Q: The target is the bacterial sugar epimerase YhfK: MENILVAGANGTTGKQIVALLHKSENFNPIAMVRKEEQQTFFKNQNIETVLGDLTNNVDAAFSSTIDRVIFAAGSGGKDVICVDQEGAKKMIDDSKKANVKKFVMLSSMGADKPEEATQLVEYLKAKHNADEYLKNSGLNYSIVRPGTLTNDSQLEMIELQQKLNKHGEISRADVAQTLVQSLEDKTAPNATFEIIKGATSIQKALNKIS

The starting minibinder is: MTKKEGEEVLNAIIMFMSLQEELTENQKEFRSLIEELIANIKDDKKSEELIKKLLKLLDGQSEDVKKMFEEYVKNR

Structure prediction before any mutation:
Amino acid sequence: MENILVAGANGTTGKQIVALLHKSENFNPIAMVRKEEQQTFFKNQNIETVLGDLTNNVDAAFSSTIDRVIFAAGSGGKDVICVDQEGAKKMIDDSKKANVKKFVMLSSMGADKPEEATQLVEYLKAKHNADEYLKNSGLNYSIVRPGTLTNDSQLEMIELQQKLNKHGEISRADVAQTLVQSLEDKTAPNATFEIIKGATSIQKALNKIS
Amino acid sequence: MTKKEGEEVLNAIIMFMSLQEELTENQKEFRSLIEELIANIKDDKKSEELIKKLLKLLDGQSEDVKKMFEEYVKNR
Repeated sequence: MENILVAGANGTTGKQIVALLHKSENFNPIAMVRKEEQQTFFKNQNIETVLGDLTNNVDAAFSSTIDRVIFAAGSGGKDVICVDQEGAKKMIDDSKKANVKKFVMLSSMGADKPEEATQLVEYLKAKHNADEYLKNSGLNYSIVRPGTLTNDSQLEMIELQQKLNKHGEISRADVAQTLVQSLEDKTAPNATFEIIKGATSIQKALNKIS
Repeated sequence: MTKKEGEEVLNAIIMFMSLQEELTENQKEFRSLIEELIANIKDDKKSEELIKKLLKLLDGQSEDVKKMFEEYVKNR
């Protein structure tokens, strides 16, 4: 059983990631939350928690053995430098120190060339800088860049390419599935890719870039 | 601005709002009207009716959403 630290566990996508891991045979989720009151949701389900504030200090989240990390945190566009950019870098630095086996990043379509965006430029720049920091870290990684997030029911069917060159939507449920399935060492190794709702199973789509 | 370019701005507003964990009831109504505006973007009469409704809800939106929508209105 490997320990998976989930940053952003209390978010809508994060809660779905933790639930998927909790049902798995091979992964034990450790939900990183910012405030003590946020621990109750997870503890009531017998899910391990740890306190960590991406705007401040996250070192305590690595006090136990952490095998892999999923970074699914975001500030909702409100504090992209402190949370989305610098919070990610802190997690990456601590992951390197802890010899984490794989780091899976939730990013965004458009983060590859944020200077070309007409909207959301500061959000995309923060995601870009975090993505580049991860790529240069030496960690084994996968960077997942979804289109517009919805709260639709999961389909487990996506379209996946390095660059899609089109607008699309994807449910948080299918993003969570993609992030969890990207945890394995050989799945999408050191790959950066875009996802939207589509017609290929998540497993098949990921295997094509593995 | 073309209708396609306008649709892109409106979709960016939806994408930005989708980043929020919780929306107020006013924000949910605003999002629903933006989606309806996208669906009716080629119908000038319906589009202008929807824009008037959206402007009435604008004070309830974040500064980022206000700026994005005001630019859309100016350039449509």

A: The structures and outcomes discussed here all come from computation rather than measurement.

Q: Does A12->E, in the binder's first helix, impair binding to the target?

A: No, it greatly improves predicted binding, and this variant becomes the template, the best design so far. The alanine touches only target Q119. Glutamate lies along the target loop from A117 to L120, hydrogen bonding to the T118 side chain and the backbone of T118, Q119 and L120. A carboxylate suits a run of backbone NH groups, which probably explains the gain.

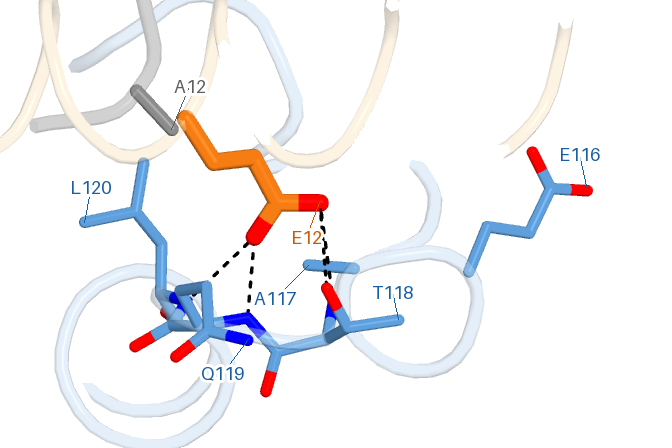
A12->E beside target residues E116 to L120, with the old side chain gray, the new one orange and the target's residues blue. Dashes in these pictures mark polar contacts in a single prediction; a bond that most other predictions lack is treated as absent in the text.

Q: What does M15->H, in the same helix, do to complex formation?

A: Complex formation is predicted to be strongly disfavored. Methionine rests against target M109, L120 and G147. Histidine keeps L120 and hydrogen bonds to target S108, but gives up the other two, suggesting that a flexible, nonpolar chain fits here better than a polar ring.

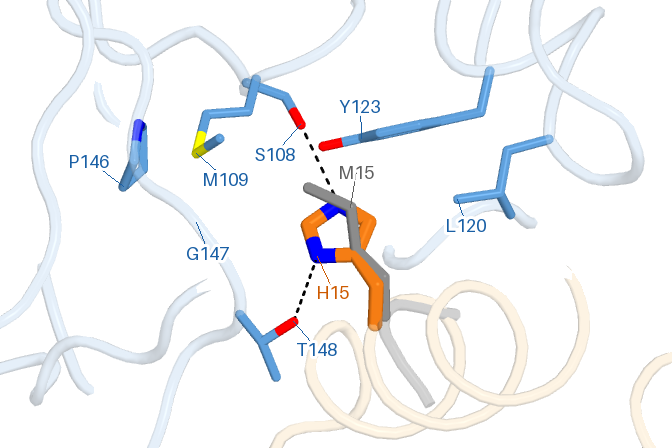
M15->H among target S108, M109, L120 and G147.

Q: Assume E12->S/R31->E is introduced. Is binding predicted to drop?

A: Yes, sharply, and the model finds no reliable placement for the binder. Serine is probably too short to reproduce the glutamate's hydrogen bonds. Binder R31, in helix 2, only grazes target L149, but the two replacements cannot be judged separately.

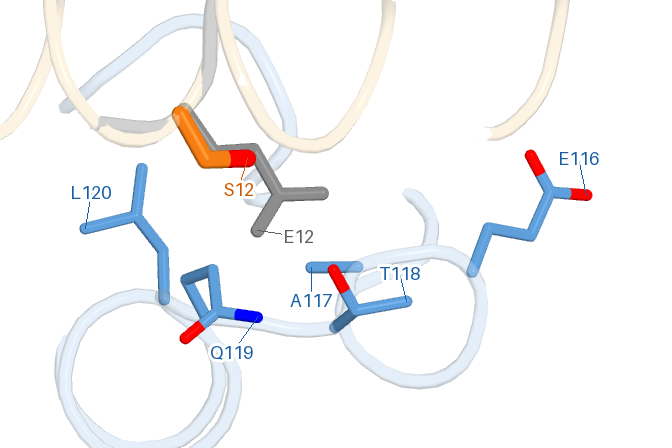
E12->S laid onto the template's pose, near target E116 to L120.

Q: In the model, does F16->R/Q20->N tighten or loosen the complex?

A: It loosens it greatly, leaving no trustworthy structure to inspect. In the template, binder F16 leans on target L120, while Q20, in the loop after helix 1, just brushes target R172. Placing a charge beside that leucine is a plausible cost, though neither replacement is tested alone.

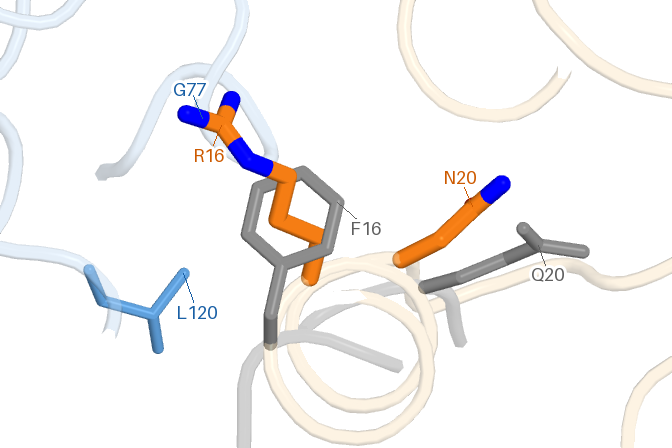
F16->R/Q20->N, shown with target G77 and L120.

Q: Does E12->P/I14->G impair binding?

A: Yes, predicted binding is severely impaired, and the binder's position becomes uncertain. Proline cannot supply the glutamate's hydrogen bonds. Binder I14 has only marginal contact with target T148, but both proline and glycine tend to destabilize helices, so either could disturb helix 1.

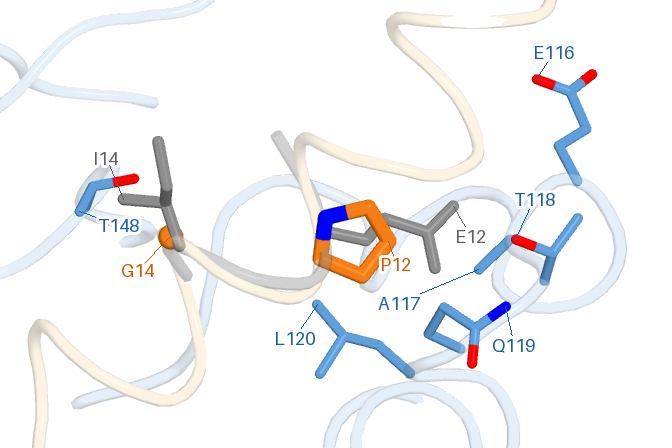
E12->P/I14->G laid onto the template's pose, with target E116 to L120 and T148.

Q: What is the prediction for N11->Y/M15->K?

A: Complex formation is predicted to be much less favorable. Tyrosine sits against target H167, as asparagine does. Lysine keeps contact with target L120 and hydrogen bonds to S108 and the backbone of P146 and G147, but loses methionine's packing with M109 and G147. Burying a charge may cost more than those bonds repay, although this pair does not isolate the cause.

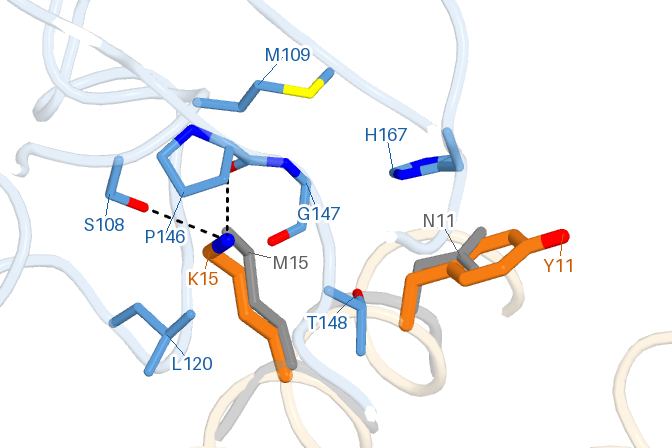
N11->Y/M15->K with target S108, M109, L120, P146, G147 and H167.

Q: Suppose E21->G is made in the loop after helix 1. Is binding expected to drop?

A: Yes, it is predicted to fall steeply, with no dependable bound arrangement. The glutamate nestles against target G11 and T12 and hydrogen bonds to both the side chain and backbone of T12, while its own backbone bonds to target N151. Glycine removes that side chain and adds flexibility, probably releasing an anchor.

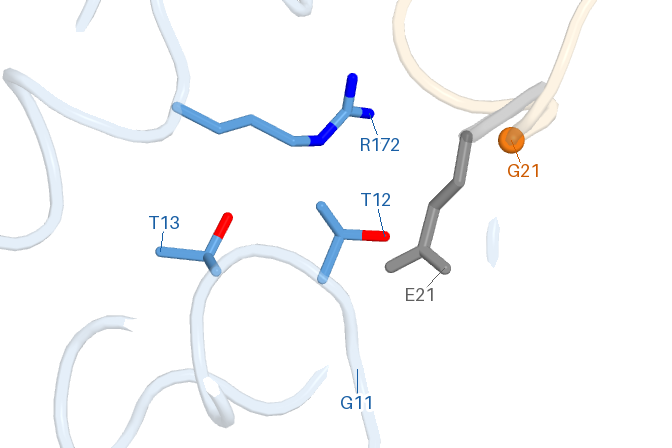
E21->G laid onto the template's pose, near target G11, T12, T13 and R172.

Q: Does E12->K tighten or loosen the modelled complex?

A: It loosens it greatly, and no convincing pose emerges. Lysine's charged amine cannot accept hydrogen bonds from the backbone of target T118 to L120, which likely accounts for the loss.

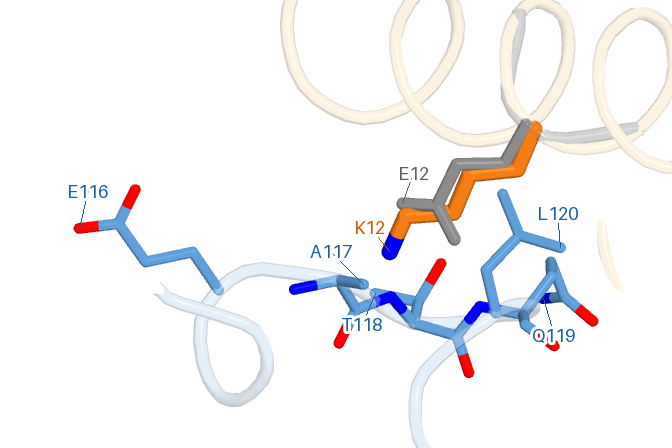
E12->K laid onto the template's pose, beside target E116 to L120.

Q: Does E35->K, in helix 2, impair binding?

A: No, it improves predicted binding, so K35 joins E12 in the template. The original glutamate lies close to target E169, another negative charge. Lysine turns that likely repulsion into a salt bridge.

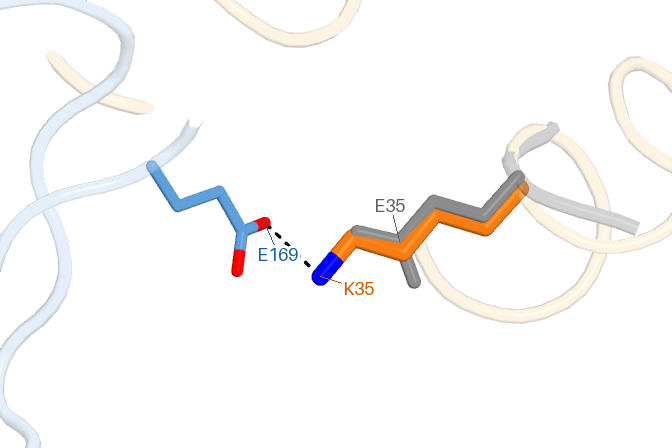
E35->K next to target E169.

Q: How does N11->Y/E71->F affect complex formation?

A: Complex formation is predicted to be favored, and both replacements enter the template. Tyrosine maintains the contact with target H167. In helix 4, phenylalanine settles against target Q119, which the glutamate hardly reaches. Either ring may contribute. Since Y11 is tolerated here, K15 looks the likelier culprit in the earlier pairing.

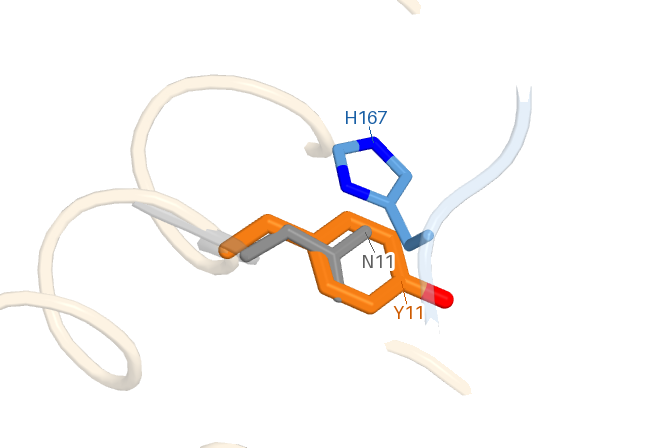
N11->Y next to target H167.

Q: Assume E21->D is introduced. Is binding predicted to drop?

A: No, it is predicted to stay about level, and the template keeps E21. Aspartate preserves the hydrogen bonds to target T12 and N151, losing contact with G11 but adding a salt bridge to R172. Either length of acidic side chain seems to serve.

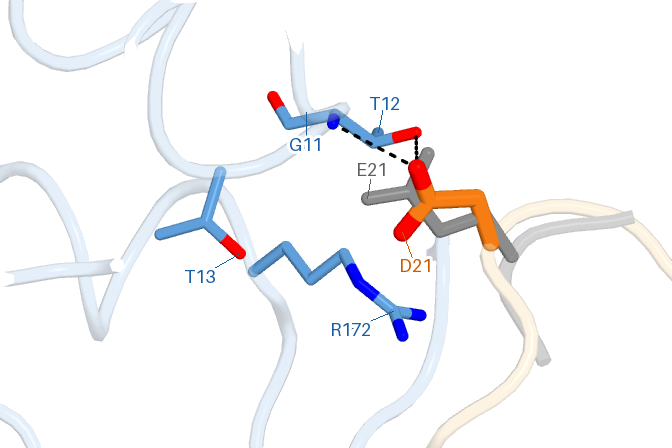
E21->D among target G11, T12, T13 and R172.

Q: On the current template, does E12->K tighten or loosen the complex?

A: It greatly loosens the modelled complex, this time with a pose to examine. Lysine touches only target L120, and all the glutamate's hydrogen bonds vanish. Binder M15 also loses its packing, and binder D64 its salt bridge to target K78, suggesting that E12 helps seat the wider interface.

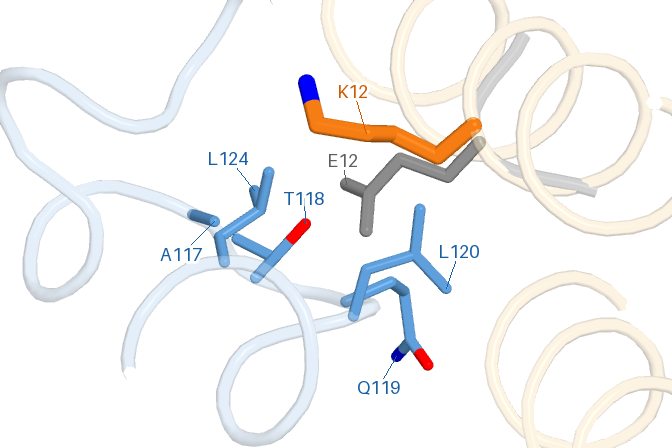
E12->K beside target A117 to L120 and L124.

Q: Does Y11->T impair binding?

A: Yes, predicted binding is impaired. Threonine still reaches target H167, but binder M15 loses contact with target G147, and binder S18 with target T148. A small, branched residue may cover the histidine less well than an aromatic ring.

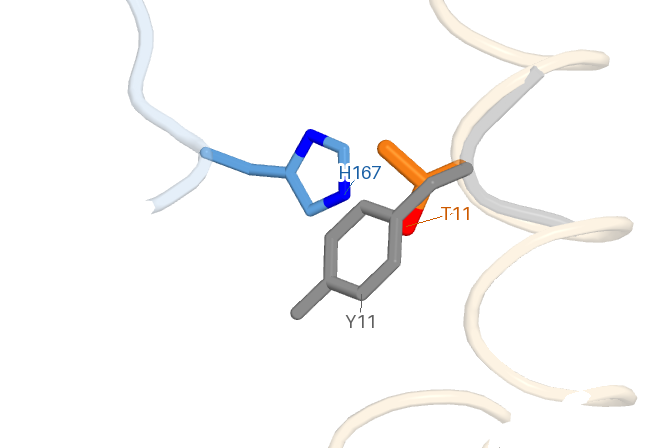
Y11->T next to target H167.

Q: And what is the outcome of Y11->S?

A: Complex formation is predicted to be disfavored. Serine also touches target H167, while binder S18 parts from target T148 and binder F71 from target Q119. Both small hydroxyl residues fall short, which points to the size of tyrosine's ring as the useful feature.

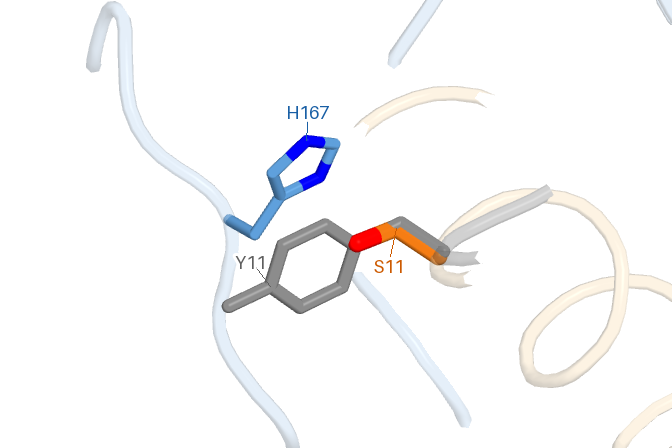
Y11->S next to target H167.

Q: Suppose S18->W is made in helix 1. Is binding expected to drop?

A: Yes, it is predicted to drop. Serine fits against target T148 and L149 and hydrogen bonds to the L149 backbone. Tryptophan extends to target T150 and N151 but forfeits that bond, and binder E21 loses its contacts with target G11 and N151. The bulk seems to disturb the neighboring anchor.

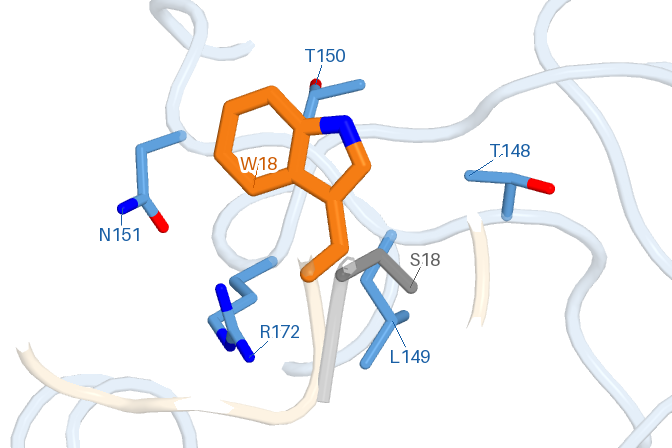
S18->W with target T148 to N151 and R172.

Q: In the model, does V9->N/L19->F tighten or loosen the complex?

A: It loosens it. Both positions lie in helix 1. Asparagine keeps valine's contact with target Q119 and adds a hydrogen bond, while phenylalanine meets target G76 and Y123 as leucine does. However, binder E12 no longer packs against target Q119, and binder S18 loses its contact with target T148 and its bond to L149. This trial alone cannot assign the blame.

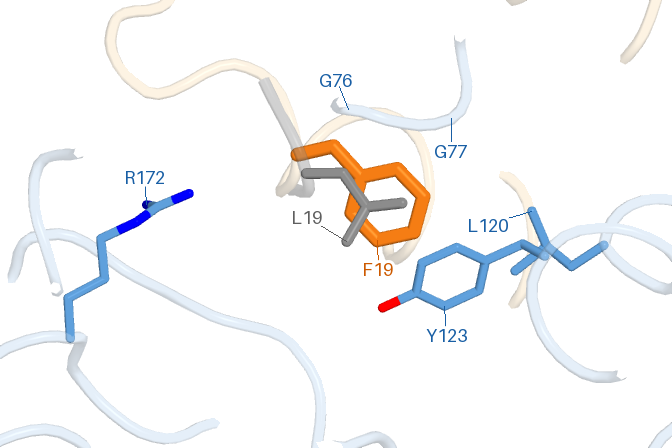
L19->F among target G76, G77, L120, Y123 and R172.

Q: Does L19->F by itself impair binding?

A: No, predicted binding is about the same, and the template retains L19. The ring keeps target G76 and Y123 and adds G77. Binder S18 suffers the same losses as in the pair, so those alone do not explain the earlier drop. That implicates V9->N, at least alongside F19, perhaps because asparagine is more polar and poorly suited to a helix.

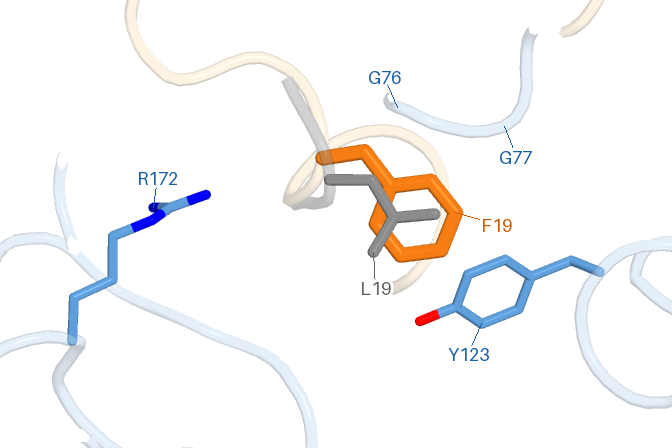
L19->F among target G76, G77, Y123 and R172.

Q: Which design comes out best overall?

A: The one carrying N11->Y/A12->E/E35->K/E71->F. It is predicted to bind far better than the start, and its interface is modelled with confidence.

Its sequence is: MTKKEGEEVLYEIIMFMSLQEELTENQKEFRSLIKELIANIKDDKKSEELIKKLLKLLDGQSEDVKKMFEFYVKNR

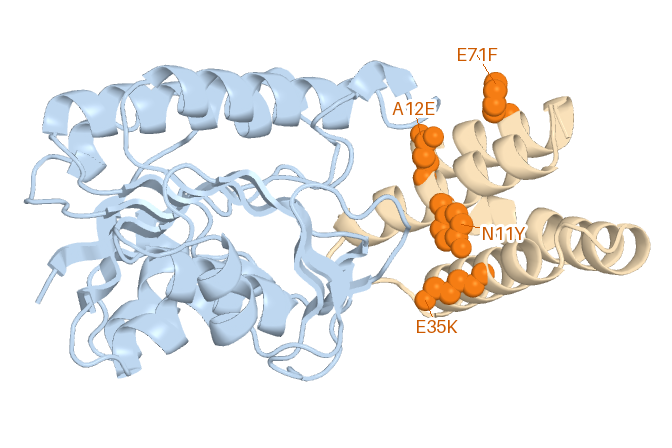
The whole final complex, with the target pale blue, the binder pale orange and the side chains that differ from the start as orange spheres.

Q: What does this target want from a binder?

A: The predictions favor an interface carried by helix 1 and the following loop, with two acidic anchors. One is glutamate at binder position 12, facing the backbone of target T118 to L120. The other is glutamate or aspartate at 21, facing target T12.

Along that helix, they favor tyrosine at 11 against target H167, nonpolar methionine at 15 near target L120 and G147, a small hydrogen-bonding serine at 18 beside target L149, and leucine or phenylalanine at 19 against target G76 and Y123. In helix 2, lysine at 35 complements target E169. Nonpolar residues at binder positions 9, 16 and 71 also appear suitable around target Q119 and L120, though these positions change only in pairs.

The predictions argue against removing either anchor's carboxylate, putting histidine or lysine at 15, shrinking 11, crowding 18, or facing target E169 with an acid. Helix-breaking residues in helix 1 are probably best avoided too. An added hydrogen bond or a larger contact surface need not help when it displaces a good fit.